The target is a putative low-complexity protein from Allocoleopsis, possibly a single domain of it, and the binder is a nanobody.

Target: MKTKKAMKTSELLSRYAVGQRDFRGANLMGAQLKKVNLSYADFSGADLRGANLTSANLSYANLQEATLTGANLTEANLTKVNLTQTHIHEANFSRANLRGAIMPDGVIQT

Starting nanobody: QVQLQESGGGLVQPGGSLRLSCAASGSISGLFRMGWYRQDPGKGRELVALIYYPGIIVYAGSVKGRFTISRDNAKNTVYLEMSSLKPEDTAVYYCNAKLSRSGFSFSDFWGQGTQVTVSS

Structure prediction before any mutation:
């Protein structure tokens, strides 16, 4: 069992800018992603432990089975995000917009 | 094993207020969320309010703006402040706790229920 090679923030953003949305399983532990636009991206199974996602736009993103332990999502746009089976322990969701989000146990936030 | 003790129900006039509380005890390691469901006779339980471990709160649309859920982590107790109560809020209110035992294998625990009756 091997830790996936870390994806650099610059690589992620370059791929996103040219239309890529498939980042399933990406290793983004500790990534600095403040205020970035990652809407509609597929981060299923991604490792986002300790990532700084302050004020990031993750609307409509898929975070199913991702790990957000210790991530900072303060003021993030998480509208309609899929958090099914996402590890959210110790994550900071202060002032995040979770309207329409699917919570880790399947409850839809209204 | 988890035990949930509800209190605070009763009879109240329309427009009135009640405060429900639910204390969790026992083997509460892995507590994922707590909250309240309610049930009319002959119907399934419907969501009222939930509070998740990192503090995320979900309300049913019918109670949003009138009910407030909160949690005292030191006492493992969740509260439901109900205001502007309407006859349609009449129901048995059940405390629910969901624990994560292994990954996302959840165990649900339920209180005995407390009656809330809103009538003139």
């Amino acid at each position: 069992m091997k830790t996936k090679k870390a994806m650099k923030t610059s690589e992620l953003l370059s791929r996103y800018a040219v239309g890529q949305r498939d980042f399933r399983g990406a290793n983004l532990m500790g990534a600095q992603l403040k205020k970035v636009n990652l809407s509609y991206a597929d981060f299923s199974g991604a490792d986002l432990r300790g990532a700084n996602l302050t004020s990031a736009n993750l609307s409509y993103a898929n975070l199913q089975e991702a790990t957000l332990t210790g991530a900072n999502l303060t003021e993030a746009n998480l509208t309609k995000v899929n958090l099914t089976q996402t590890h959210i322990h110790e994550a900071n969701f202060s002032r995040a917009n979770l309207r329409g989000a699917i919570m880790p146990d399947g409850v839809i936030q209204t | 094993q988890v035990q949930l003790q509800e209190s605070g129900g009763g009879l109240v006039q329309p427009g009135g207020s009640l405060r429900l509380s639910c204390a969790a005890s026992g083997s509460i390691s892995g507590l994922f969320r707590m909250g309240w469901y309610r049930q009319d006779p002959g119907k399934g339980r419907e969501l009222v309010a939930l509070i998740y471990y990192p503090g995320i709160i979900v309300y049913a649309g019918s109670v949003k703006g009138r009910f407030t859920i909160s949690r005292d982590n030191a006492k493992n107790t969740v509260y439901l402040e109900m205001s502007s109560l309407k006859p349609e809020d009449t129901a048995v209110y059940y405390c629910n706790a969901k624990l994560s035992r292994s990954g996302f294998s959840f165990s649900d625990f339920w209180g005995q229920g407390t009656q809330v009756t809103v009538s003139s």

The site lies near the target's C-terminus, mainly across Q85 to F93 and M103 to T110. Numbering runs sequentially along each chain, without an antibody scheme, and every change is in the binder. All structures and outcomes here come from computation, not experiment.

## Position 107

Q: What would you expect S107E to do to binding strength?

A: Probably nothing. Neither side chain at this CDR3 position keeps contact with the target, so the starting design remains the current lead.

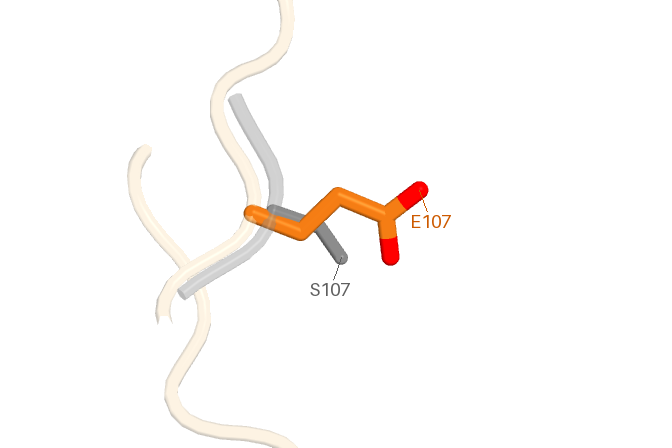
S107E has no target residue close enough to draw; close-ups show old side chains in gray, new ones in orange and target residues in blue. These views use one predicted model apiece and draw its polar contacts as dashes; only those that persist from model to model count as bonds in the text.

## Positions 58 and 98

Q: Are V58N and K98R together likely to strengthen binding?

A: Yes, the predicted gain is large. In CDR2, valine only rests against target Q109, while asparagine adds hydrogen bonds to target T110 and the backbone of I108 and T110. In CDR3, arginine turns lysine's contact with target D105 into a salt bridge. Either change could contribute, and this variant becomes the current lead.

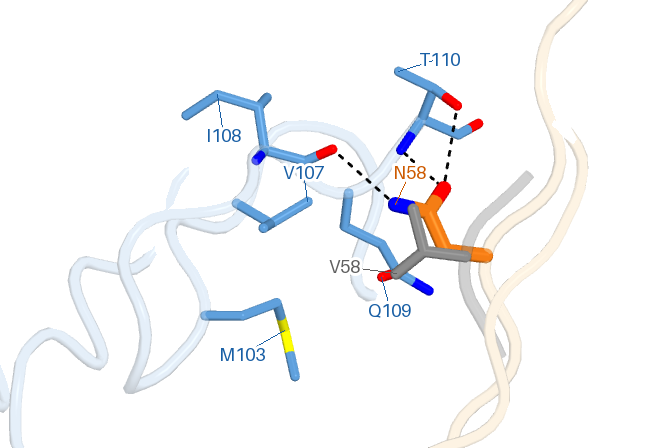
V58N beside target I108, Q109 and T110.

## Positions 33 and 58

Q: Do R33F and N58M improve or worsen binding?

A: They are predicted to worsen it greatly, leaving no reliable bound arrangement. Phenylalanine cannot replace the salt bridge from R33 in CDR1 to target D105, nor methionine the hydrogen bonds of N58. Either loss may be responsible, and both changes are dropped.

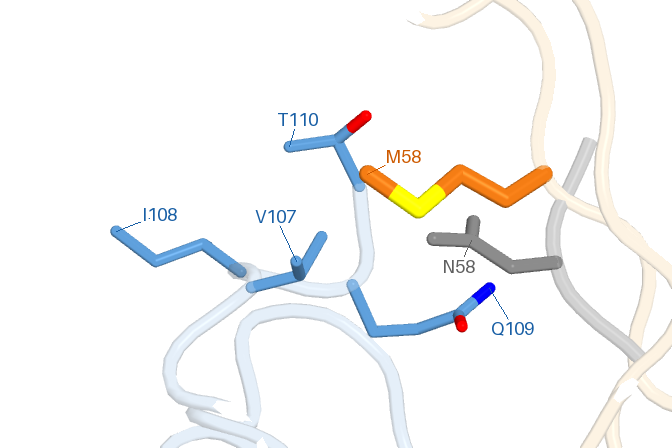
N58M with target V107 to T110.

## Positions 58 and 104

Q: Would the N58Q, F104I variant be a stronger or weaker candidate?

A: Much weaker, the prediction suggests, so it is set aside. Glutamine still bonds to the target's I108 backbone, but it and binder Y59 and K64 lose their bonds to target T110, perhaps because it is too long. In CDR3, isoleucine touches only target Q85, whereas phenylalanine also reaches T86, H87 and P104. The two effects are not separated.

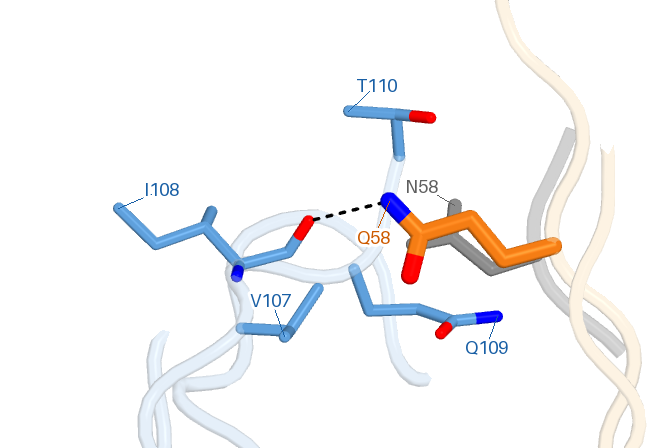
N58Q beside target I108, Q109 and T110.

## Positions 50 and 106

Q: What would you expect from L50I with F106G?

A: Probably weaker binding, and the current lead stays. Isoleucine in CDR2 meets target V107 more fully than leucine does. However, glycine in CDR3 gives up the ring's contact with target D105, and binder R98 loses its salt bridge, which may outweigh that gain.

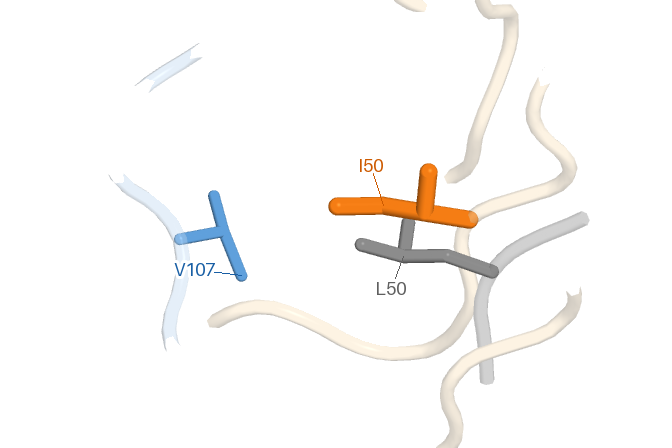
L50I beside target V107.

## Position 32

Q: Is F32D likely to strengthen binding?

A: No, it probably weakens it greatly and is dropped. The CDR1 ring lies against target P104 and D105, while aspartate merely grazes H89. Binder R98 also loses its salt bridge. A negative charge near target D105 plausibly adds repulsion to the lost packing.

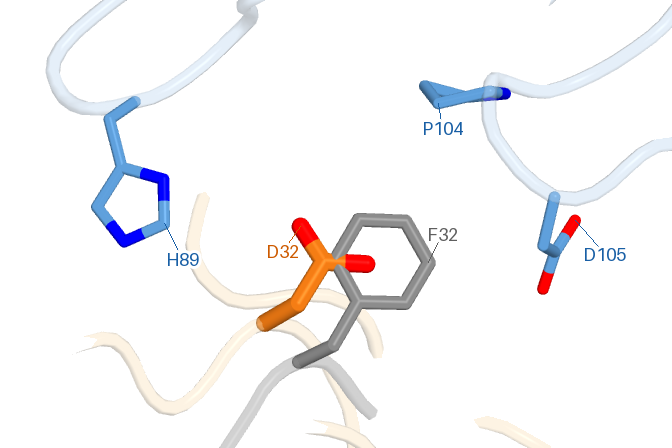
F32D with target H89, P104 and D105.

## Position 98

Q: Does R98S improve or worsen binding?

A: It is predicted to worsen it sharply, so arginine stays. Short, uncharged serine loses both the packing and the salt bridge with target D105.

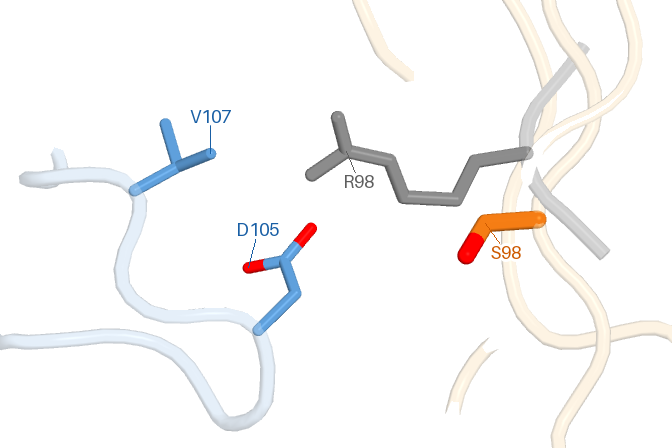
R98S near target D105 and V107.

## Position 98 again

Q: Would the R98K variant be a stronger or weaker candidate?

A: Weaker in the prediction, though less drastically than with serine. Lysine touches target D105 without forming the salt bridge, so charge alone seems insufficient. Arginine is kept, and this reversal suggests it supplies part of the earlier paired gain.

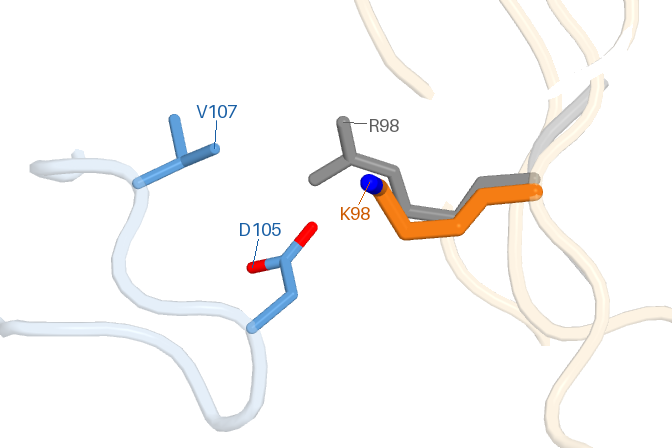
R98K near target D105 and V107.

## Position 104

Q: What would you expect F104G to do to binding strength?

A: Probably nothing, and the current lead is unchanged. The ring's contacts with target Q85, T86, H87 and P104 give way to a backbone hydrogen bond with Q85. Despite covering much surface, the ring appears dispensable.

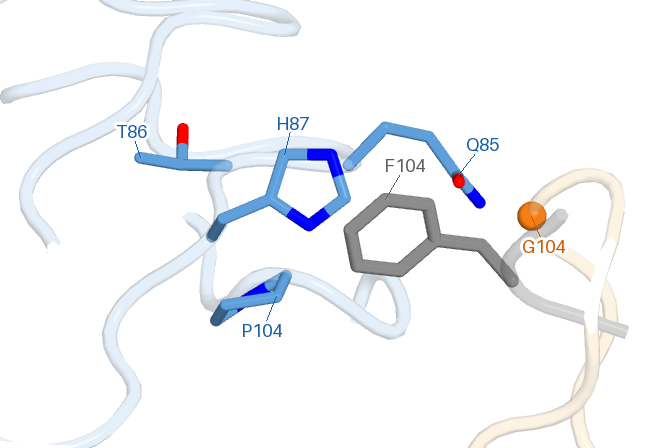
F104G with target Q85, T86, H87 and P104.

## Positions 32 and 104

Q: Are F32L and F104G together likely to strengthen binding?

A: Yes, likely, and this variant becomes the current lead. Leucine keeps the contacts with target P104 and D105, glycine again bonds to Q85, and binder F106 now reaches Q85 too. Since F104G alone looks neutral, the gain probably comes from leucine or the combination.

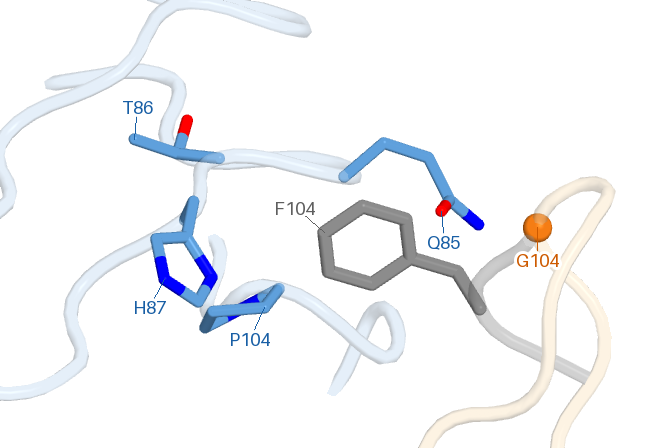
F104G, from the paired variant, with target Q85, T86, H87 and P104.

## Positions 57 and 104

Q: Do I57Q and G104A improve or worsen binding?

A: Neither; the prediction looks neutral, and they are not kept. Position 57 in CDR2 bonds to target Q109 through its backbone, which glutamine does equally well. Alanine trades glycine's hydrogen bond to target Q85 for simple contact.

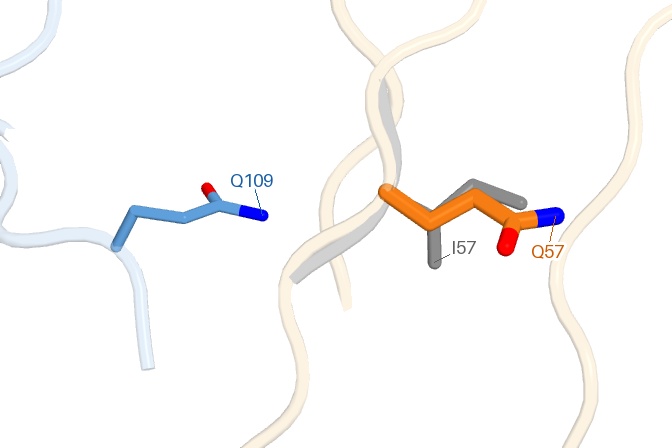
I57Q beside target Q109.

## Positions 52 and 53

Q: Would the Y52H, Y53Q variant be a stronger or weaker candidate?

A: Far weaker, by prediction, so it is discarded. Histidine still meets target M103 but loses tyrosine's contact and hydrogen bond with D105. Glutamine leaves target H89 and only brushes I88, A91 and F93. Binder P54 also loses target I88 and F93, suggesting that the pair unseats CDR2.

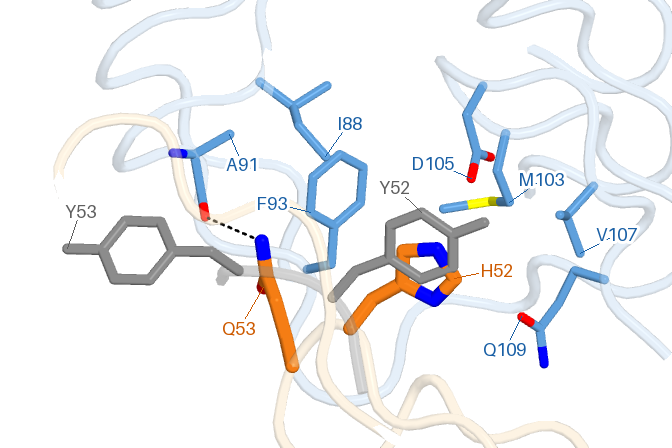
Y52H and Y53Q with target I88, A91, F93, M103 and D105.

## Position 100

Q: What would you expect S100R to do to binding strength?

A: Probably strengthen it, making this the current lead. Serine in CDR3 has no lasting target contact. Arginine lies along target Q85 and H87, hydrogen bonding to both and to the backbone of Q85 and T86. Its length and hydrogen bond donors seem to suit this polar loop.

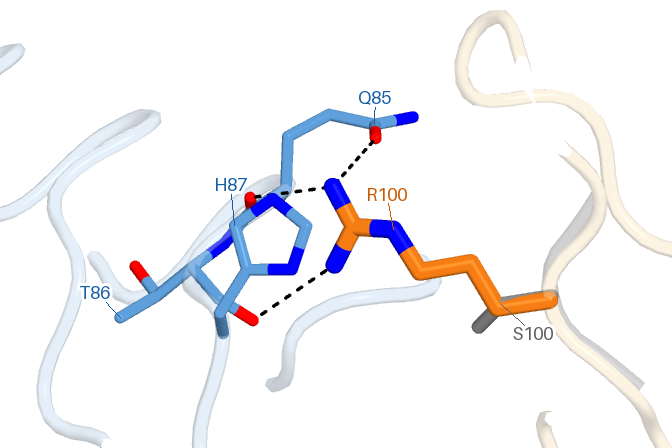
S100R beside target Q85, T86 and H87.

## Position 106

Q: Is F106S likely to strengthen binding?

A: No, a large loss is predicted, and phenylalanine stays. Serine loses the contacts with target Q85 and D105. Binder R98 loses its salt bridge too, and R100 and G104 each give up a bond to Q85. Together with the F106G variant, this suggests that the ring braces its neighbours.

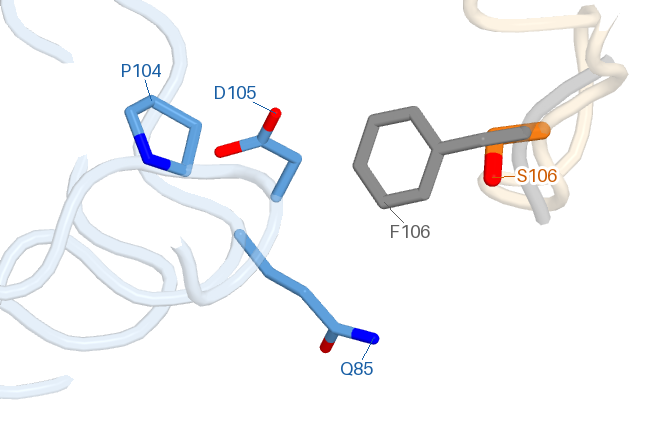
F106S with target Q85, P104 and D105.

## Position 52

Q: Does Y52L improve or worsen binding?

A: It is predicted to worsen it greatly and is dropped. Leucine cannot hydrogen bond to target D105 and only skims I88, M103 and P104. Binder L50 and P54 lose their hydrophobic contacts as well, so tyrosine probably helps seat the whole loop.

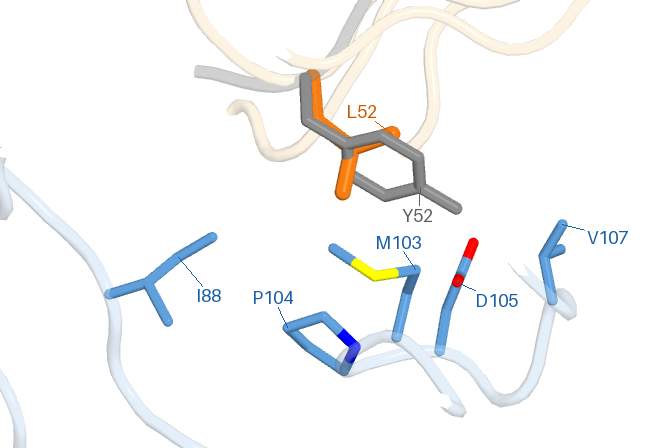
Y52L with target I88, M103, P104 and D105.

## Position 53

Q: Would the Y53T variant be a stronger or weaker candidate?

A: Stronger, the prediction suggests, and it becomes the current lead. Threonine hardly reaches target H89, where tyrosine rests, but binder Y52 gains contact with target I88. The smaller residue may let its neighbour settle closer, though the contacts do not fully explain the gain.

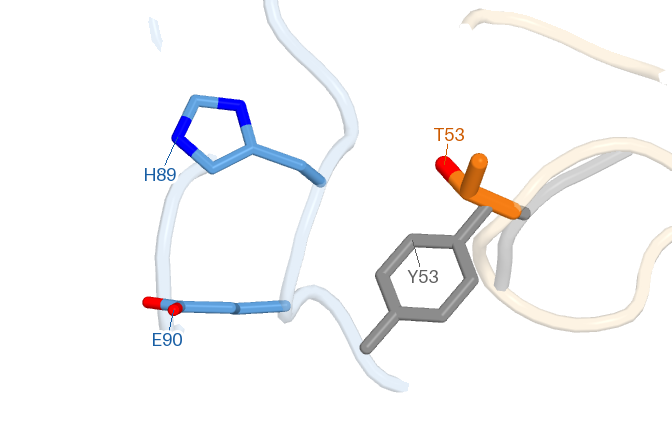
Y53T near target H89 and E90.

## Positions 54 and 104

Q: What would you expect from P54L with G104F?

A: Probably much weaker binding, so neither is kept. Leucine retains proline's contacts with target I88 and F93, and phenylalanine keeps the backbone bond to Q85 while touching Q85 and E65. Yet binder Y52 loses target I88, and F106 loses P104. Proline may shape CDR2, or the ring may crowd CDR3; this pair cannot tell us which.

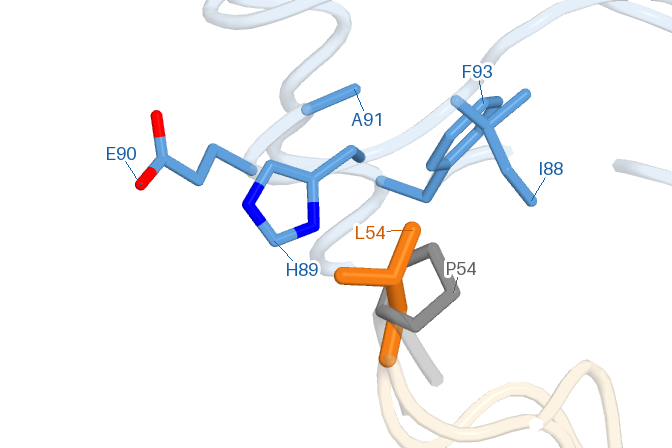
P54L with target I88, H89, A91 and F93.

## What the target wants

The best design carries F32L, Y53T, V58N, K98R, S100R and F104G, and is predicted to bind far better than the start.

Final nanobody: QVQLQESGGGLVQPGGSLRLSCAASGSISGLLRMGWYRQDPGKGRELVALIYTPGIINYAGSVKGRFTISRDNAKNTVYLEMSSLKPEDTAVYYCNARLRRSGGSFSDFWGQGTQVTVSS

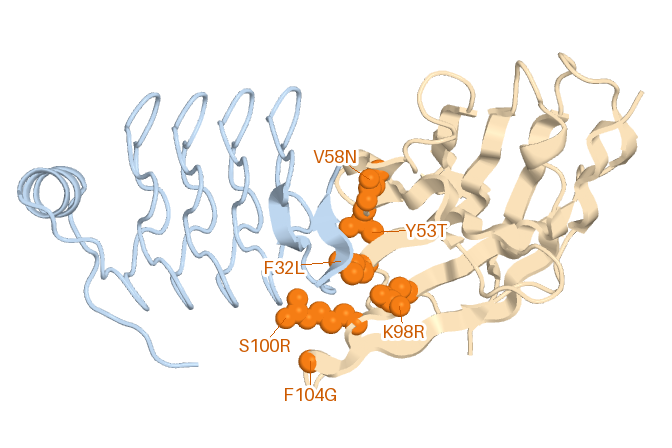
The final complex, with the target pale blue, the binder pale orange and side chains that differ from the start as orange spheres.

The predictions favor surrounding target D105 with salt bridges from binder R33 and R98 and a hydrogen bond from Y52. Beside these, they favor a hydrophobic residue at binder position 32, leucine in the best design, and an aromatic ring at 106.

On the target's hydrophobic patch of I88, F93, L98, M103 and V107, the modelled interface relies on binder L50, Y52, P54 and I56, with threonine preferred over tyrosine at 53. The polar edges favor hydrogen bonding: binder N58 and the neighbouring backbone against target I108 to T110, and binder R100 against target Q85 to H87. Binder positions 57 and 107 appear tolerant, and 104 needs no bulk.

The predictions argue against aspartate at binder position 32, lysine or serine at 98, small residues at 106 and replacing Y52. Variants that replace R33, P54 or N58 also fare poorly, although that evidence comes only from paired changes.